The target was the flagellar biosynthesis protein FlgN from Clostridia. Its binding site was a largely helical surface, with exposed leucine, isoleucine and methionine side chains among charged residues. The starting design, a 70-residue minibinder, met this surface mainly through its first helix. All structures and outcomes here come from computation, and no affinity was measured.

Target sequence: MDNANNSMNELLSLIDKKSQLFSLIMDITLEQKKDIDENQAKNIEELVNRKQETIDEVDEIDRVFFEELNLLKKQLNVNELEEVDFTKYPILRILKLRVEKIIESAGEIMEIEKYNKEKLTSIMNELKNQMKQISVGKKSIKAYEAPVIYNDGIYIDKKK

Starting binder sequence: DEEKEKEKEIAEKLKIIAEIILERAIIPYKIIKSVLGEDDEEAQDAKEDLEEAKEEYEEIKEEFKEILEE

A model of the two together, with the target as the first chain:
């Protein structure tokens, strides 16, 4: 049982490290949101690199966590940890709570990512319109490019 | 020429935005995979979004290749 307790402590340490990495991902994601909201491309490459490095660390922690989890399951002779009596191993209750906090943090990050996706898509569509404007010789492009103009002139068809 | 410089500026902005979208699409996939597992339906949906973002980025690079390289 000393090996099982050592494995449980190792799993908890990995989850605490993962929680710290998710906090960093949140900070970077919020900084990206600020840049997007201000129409600034400052530090874009730095933020991308930092976020990718953080994700790579999460991937490594997940790999080690899965290996250690499988060892623990063998030591306890279970297929899943939920088969274990948590009154005998209270550290597993703590582990479960910490995992639940990580899932909650992931949800928060995903909401901001959804917002950022919508804003970036809008900016990209505007830039594509500007490029088409140059190709058409600077005519008003709302009437030329947009099959989407439907409510207040959404479908404007100017044949030339 | 001034119009050619404007085209290059817009093409560079498009490339940057597509890079950001591609990098962003990695995050939902990795996060969902990390907490729910690879076989989860949301993880597979996010993987498809990631592949779509990769295609968008490559299309922009190819479409504006000559402008971006000068």
């Amino acid at each position: 049982m000393d090996n099982a307790n050592n494995s449980m402590n190792e799993l908890l340490s990995l989850i605490d490290k993962k929680s710290q990495l998710f906090s960093l991902i949140m900070d970077i994601t919020l900084e990206q949101k600020k840049d997007i909201d201000e129409n600034q491309a400052k530090n874009i490459e730095e933020l991308v690199n930092r976020k990718q490095e953080t994700i790579d660390e999460v991937d490594e922690i997940d790999r080690v966590f899965f290996e250690e989890l499988n060892l623990l399951k063998k030591q306890l002779n279970v297929n899943e940890l939920e088969e274990v009596d948590f009154t005998k191993y209270p550290i597993l209750r703590i582990l479960k709570l910490r995992v639940e906090k990580i899932i909650e943090s992931a949800g928060e990050i995903m909401e901001i990512e959804k917002y950022n996706k919508e804003k970036l898509t809008s900016i990209m569509n505007e830039l594509k319109n500007q490029m088409k404007q140059i190709s058409v010789g600077k005519k008003s492009i709302k009437a030329y490019e947009a099959p989407v103009i439907y409510n207040d002139g959404i479908y404007i068809d100017k044949k030339k | 020429d001034e119009e050619k410089e404007k085209e290059k500026e817009i093409a560079e902005k498009l490339k940057i935005i597509a890079e950001i979208i591609l990098e962003r699409a990695i995050i939902p996939y990795k996060i969902i995979k990390s907490v729910l597992g690879e076989d989860d339906e949301e993880a597979q949906d996010a993987k498809e979004d990631l592949e779509e973002a990769k295609e968008e980025y490559e299309e922009i690079k190819e479409e504006f290749k000559e402008i971006l390289e000068e």

Each round altered the best binder so far, called the parent, and was judged against it.

Round 1 changed lysine 13 to arginine. The lysine had rested against target Leu127. Predicted binding was about the same, and the parent was kept. Arginine still touched Leu127, reached target Lys42 and hydrogen-bonded to the backbone of target Gln40, but these additions brought no evident benefit.

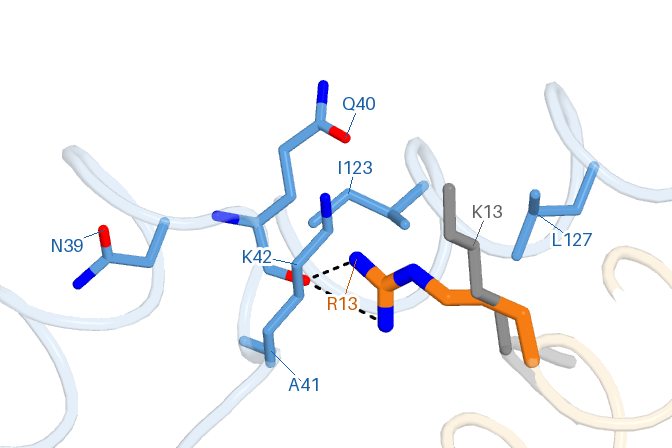
Lysine 13 to arginine near target Gln40, Lys42 and Leu127, with the old side chain gray, the new one orange and target residues blue. Each close-up shows one of several predicted models, with close polar atoms joined by dashes; the discussion ignores those that don't recur across predictions.

In round 2, leucine 14, which lay against target Met124, Leu127 and Lys128, became isoleucine. The variant was predicted to bind about as tightly as the parent and was set aside. Isoleucine lost Met124 but kept Leu127 and Lys128, suggesting that this greasy patch tolerated some variation in shape.

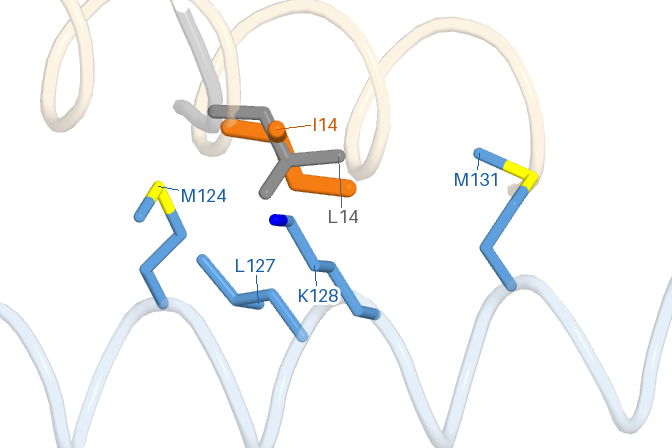
Leucine 14 to isoleucine, with target Met124, Leu127, Lys128 and Met131.

Round 3 changed isoleucine 16 to phenylalanine, at a position with no consistent target contact. This design was predicted to bind much more tightly and became the parent. The ring reached target Ala41, in a loop, and Ile44. The larger side chain probably covered nonpolar surface that isoleucine could not reach.

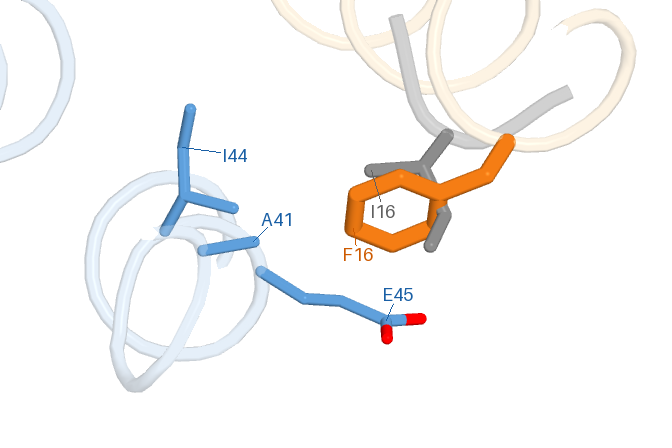
Isoleucine 16 to phenylalanine, with target Ala41, Ile44 and Glu45.

Round 4 changed lysine 30 to arginine. The lysine had lain along target Ile55 and formed a salt bridge with Asp59. Tighter binding was predicted, and the change was carried forward. Arginine preserved those interactions while adding a salt bridge to target Asp56 and a hydrogen bond to Gln52, although binder Phe16 lost touch with Ile44. Its broad guanidinium group can engage several partners at once, which likely suited this acidic patch.

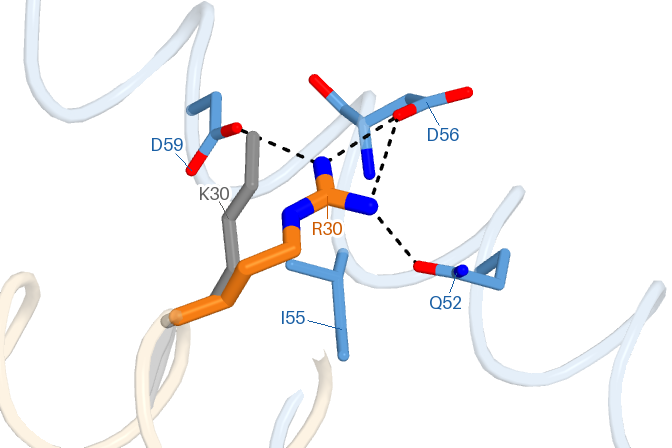
Lysine 30 to arginine, with target Gln52, Ile55, Asp56 and Asp59.

Round 5 changed leucine 14 to lysine, again at the patch formed by target Met124, Leu127 and Lys128. The variant was predicted to bind far more weakly and was dropped. Lysine still touched Met124 and Leu127 but no longer Lys128, and binder Ile21 lost target Met124. Since isoleucine had been tolerated, the likely cost was placing a positive charge on a hydrophobic surface next to a target lysine.

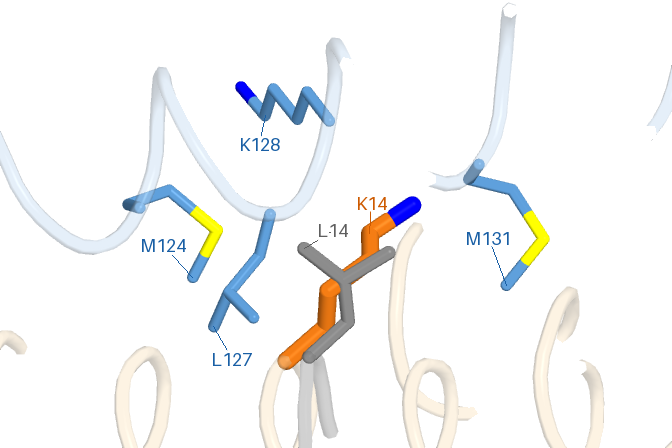
Leucine 14 to lysine, with target Met124, Leu127, Lys128 and Met131.

Round 6 combined arginine 30 to glutamate with aspartate 49 to glutamine. The arginine had engaged target Gln52, Ile55, Asp56 and Asp59, and the aspartate, on the second helix, had paired with target Lys117. Predicted binding was much weaker, so the parent stayed. Glu30 kept only the Ile55 packing and brought its negative charge close to Asp59, while Gln49 reduced a salt bridge to a hydrogen bond. Repulsion at the acidic patch was a plausible cause, but neither change was tested alone.

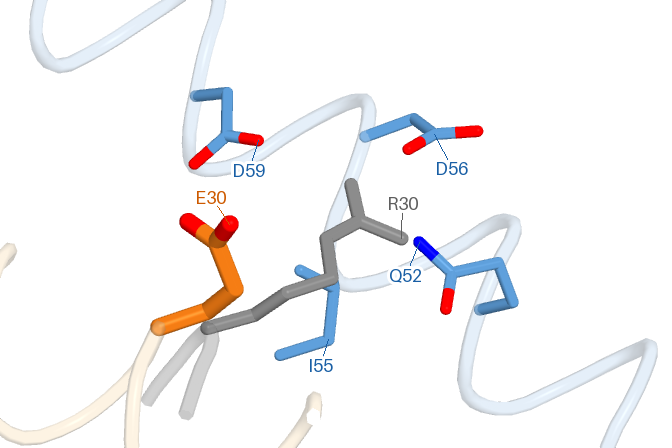
Arginine 30 to glutamate, with target Gln52, Ile55, Asp56 and Asp59.

Round 7 paired lysine 13 to phenylalanine with glutamate 23 to proline. The lysine had touched target Leu127, and the glutamate had sat near the like charge of target Glu45. The pair was predicted to bind far more weakly and was discarded. Phe13 stayed on Leu127 and Pro23 met target Val48, but binder Ile17 and Ile21 lost target Ile123 and Leu120, respectively. Proline lacks a backbone amide hydrogen and may have distorted the helix, though the phenylalanine could also have contributed.

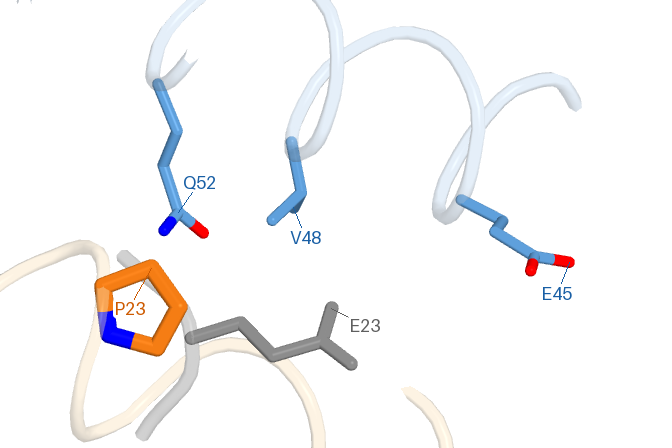
Glutamate 23 to proline, with target Glu45, Val48 and Gln52.

In round 8, glutamate 48, a second-helix residue without a lasting target contact, became lysine. Predicted binding was essentially unchanged, and the parent was retained. Lysine found no partner either, so the charge reversal was probably too far from the target to matter.

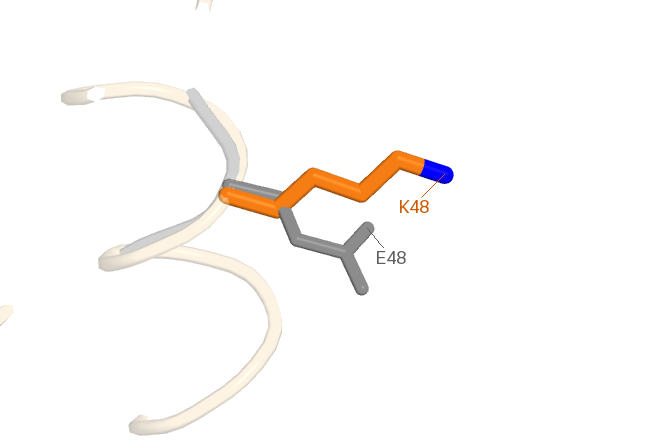
Glutamate 48 to lysine, with no target residue near enough to be drawn.

Round 9 changed isoleucine 31 to valine. The isoleucine had nestled against target Phe22, Ala106 and Met110. Much weaker binding was predicted, and the change was rejected. Valine kept Phe22 and Ala106 but fell short of Met110, and binder Arg30 lost its hydrogen bond to target Gln52. That removing a single carbon cost so much suggested a hydrophobic pocket that needed to be filled closely.

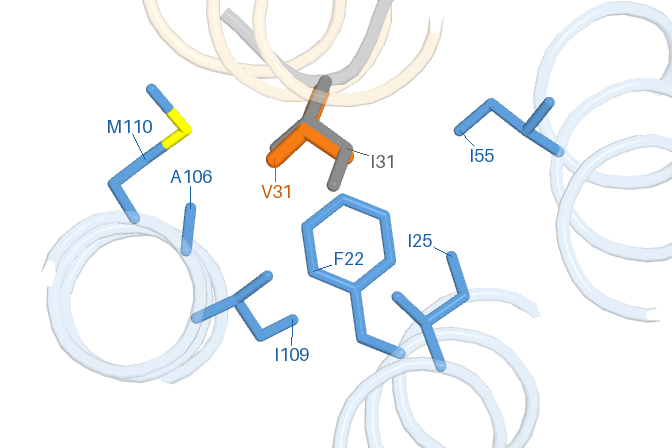
Isoleucine 31 to valine, with target Phe22, Ala106, Ile109 and Met110.

Round 10 changed glutamate 3 to leucine, near the binder's N-terminus, where it had touched target Ile134. The variant was predicted to bind much as the parent did and was not adopted. Leucine contacted target Ile141 instead, apparently an even trade at the edge of the interface.

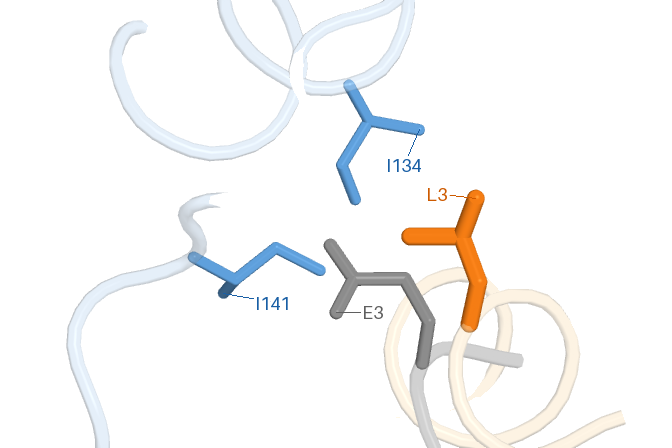
Glutamate 3 to leucine, with target Ile134 and Ile141.

Round 11 changed glutamate 7 to aspartate. The glutamate had lain against target Met131 and Ile134 and formed a salt bridge with Lys138. The prediction showed no clear shift in binding, leaving the parent in place. Aspartate kept Ile134 and the salt bridge but lost Met131, and binder Ile10 lost target Leu127 and Gln130. The preserved charge pair may have sufficed, though the contacts did not show why the lost packing cost so little.

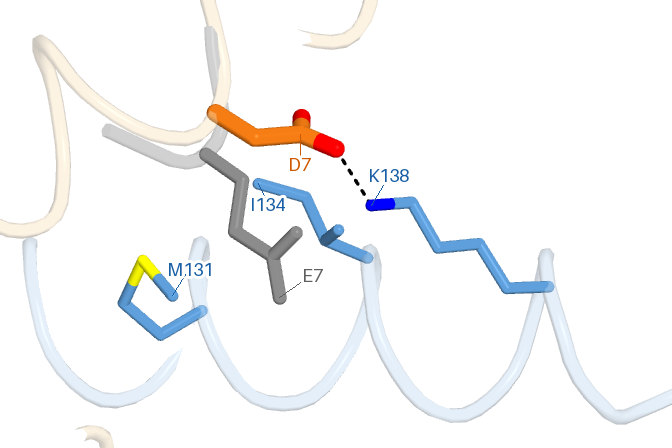
Glutamate 7 to aspartate, with target Met131, Ile134 and Lys138.

In round 12, arginine 24 became leucine. The arginine had touched target Val48 and Leu120 and paired with Glu113, while lying near the positive charge of Lys51. Predicted binding held roughly level, and the parent was kept. Leucine retained only Val48, and binder Ile27 and Pro28 now touched target Glu113. Relief from repulsion by Lys51 may have offset the lost salt bridge.

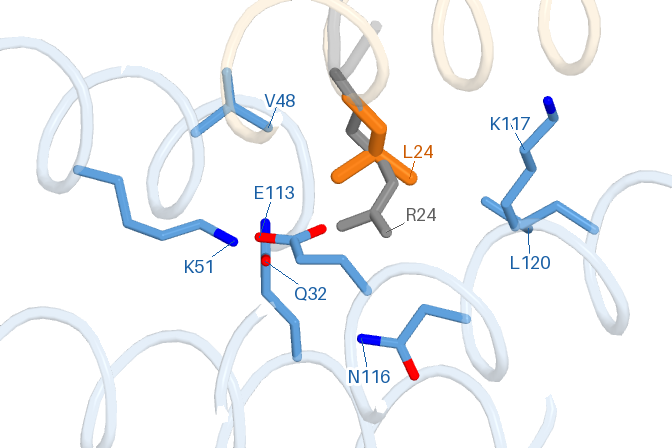
Arginine 24 to leucine, with target Val48, Lys51, Glu113 and Leu120.

Round 13 changed phenylalanine 64 to serine, on the second helix, where the ring had leaned on target Met131. The variant was predicted to bind about equally well and was not carried forward. Serine made no stable contact, but binder Ala11 now met Met131 and binder Ile60 met target Met124, perhaps compensating for the ring.

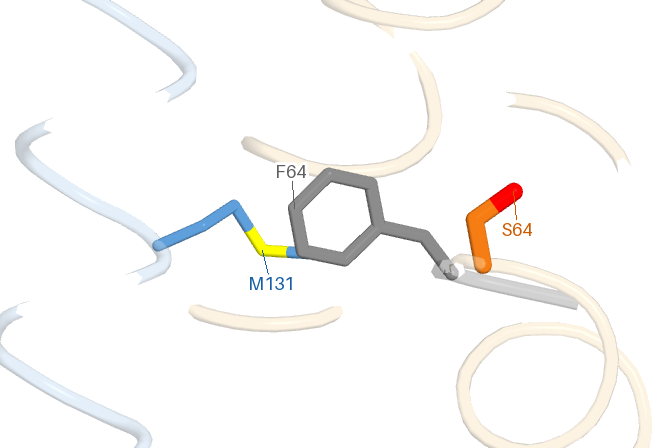
Phenylalanine 64 to serine, with target Met131.

Round 14 changed phenylalanine 64 to arginine, replacing the same ring beside target Met131. This variant was predicted to bind more weakly and was dropped. Arginine had no persistent target contact, binder Ile67 took up Met131, and binder Arg30 lost its hydrogen bond to target Gln52. Given the serine result, losing the ring was an unlikely explanation by itself. A long, charged side chain may have fitted poorly in these nonpolar surroundings.

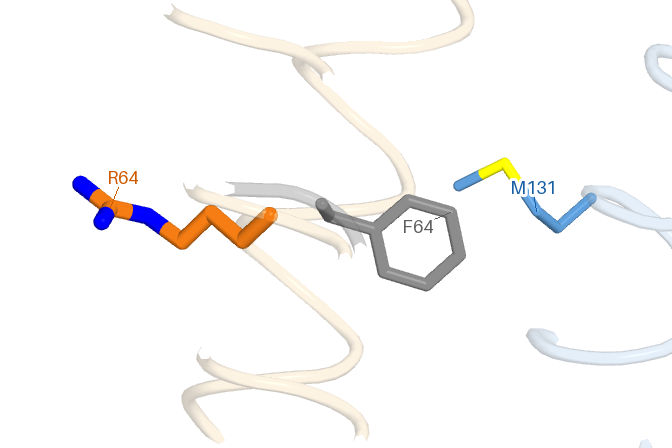
Phenylalanine 64 to arginine, with target Met131.

Round 15 changed glutamate 3 to aspartate, at the position that touched target Ile134. Predicted binding hardly differed, so the parent remained. The shorter side chain had no regular contact with the target. Together with the leucine result, this suggested that position 3 contributed little.

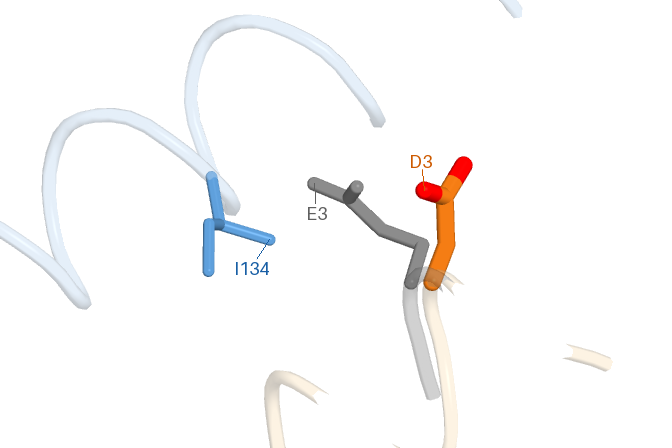
Glutamate 3 to aspartate, with target Ile134.

Round 16 changed arginine 24 to isoleucine, amid the arginine's target neighbours Val48, Lys51, Glu113 and Leu120. The variant was predicted to bind on a par with the parent and was set aside. Isoleucine only grazed Val48, Glu113 and Leu120. As with leucine, the salt bridge appeared dispensable, possibly because the nearby repulsion went with it.

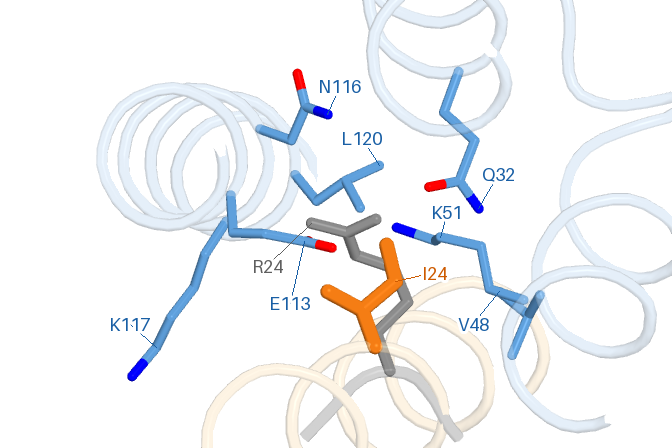
Arginine 24 to isoleucine, with target Val48, Lys51, Glu113 and Leu120.

In round 17, isoleucine 60, on the second helix, became alanine. It had only brushed target Met124 and Lys128. The design was predicted to bind much more weakly and was rejected. Alanine did not engage the target, and binder Phe64 lost target Met131. These small losses did not account for so large an effect. The isoleucine may have helped hold the binder's helices in position.

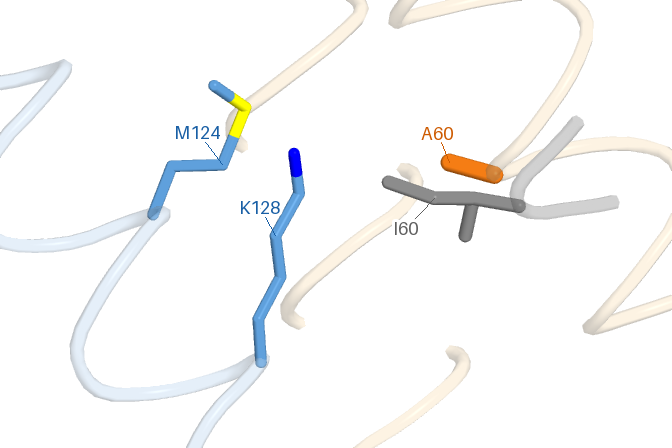
Isoleucine 60 to alanine, with target Met124 and Lys128.

Round 18 combined glutamate 23 to isoleucine with isoleucine 32 to leucine. The glutamate had been close to target Glu45, and the isoleucine had rested on target Met110. The pair was predicted to bind more tightly, and both changes were kept. Ile23 lay against Glu45, Leu32 stayed on Met110, and binder Arg24 gained target Ile44 and Asn116. Removing a like-charge pairing without proline's strain on the helix may have helped, but the share of each change was unresolved.

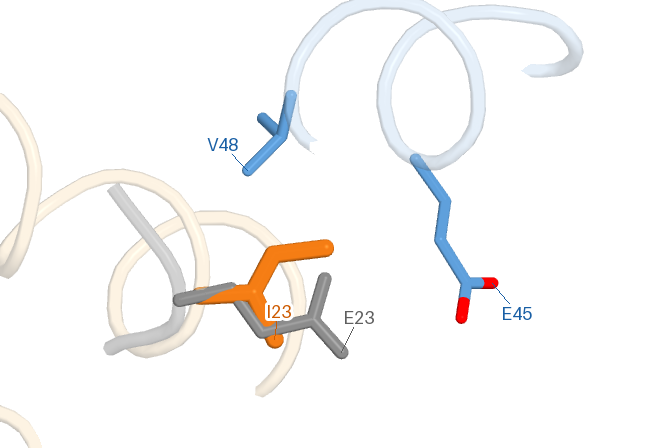
Glutamate 23 to isoleucine, with target Glu45 and Val48.

The best design overall came from round 18 and differed from the start by Phe16, Ile23, Arg30 and Leu32. Its interface was modelled with confidence, and it was predicted to bind much more tightly than the starting design.

Final binder sequence: DEEKEKEKEIAEKLKFIAEIILIRAIIPYRILKSVLGEDDEEAQDAKEDLEEAKEEYEEIKEEFKEILEE

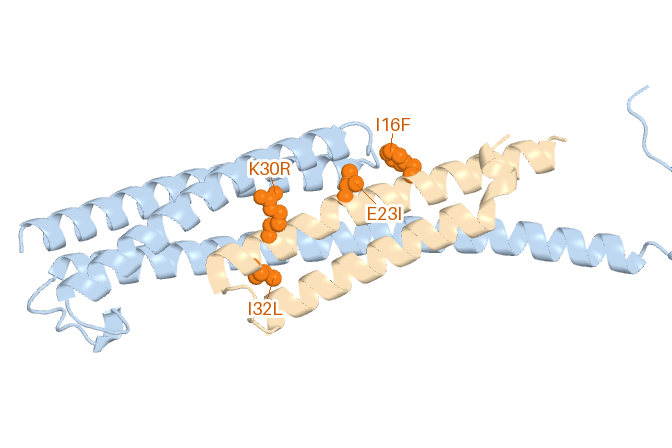
The final complex, with the target pale blue, the binder pale orange and side chains that differ from the start as orange spheres.

Overall, the predictions favored a long binder helix with a well-fitted hydrophobic face. They favored leucine or isoleucine at binder position 14, against target Leu127 and Lys128, phenylalanine at 16, toward target Ala41, and a full-sized isoleucine at 31, against target Phe22, Ala106 and Met110. Arginine at 30 best suited target Gln52, Asp56 and Asp59, and isoleucine at 60 seemed to provide support. Ile23 and Leu32 were favored as a pair. Binder Ile10, Ile17, Ile20, Ile21, Ile27, Ser34 and Val35 also lined the interface but were never varied, while positions 3, 7, 24 and 48 tolerated the substitutions tried.

The predictions argued against a positive charge at binder position 14 or 64 and against shrinking the side chain at 31 or 60. Less certainly, because each came with a second change, they also argued against an acidic residue at 30 and a proline within the binding helix.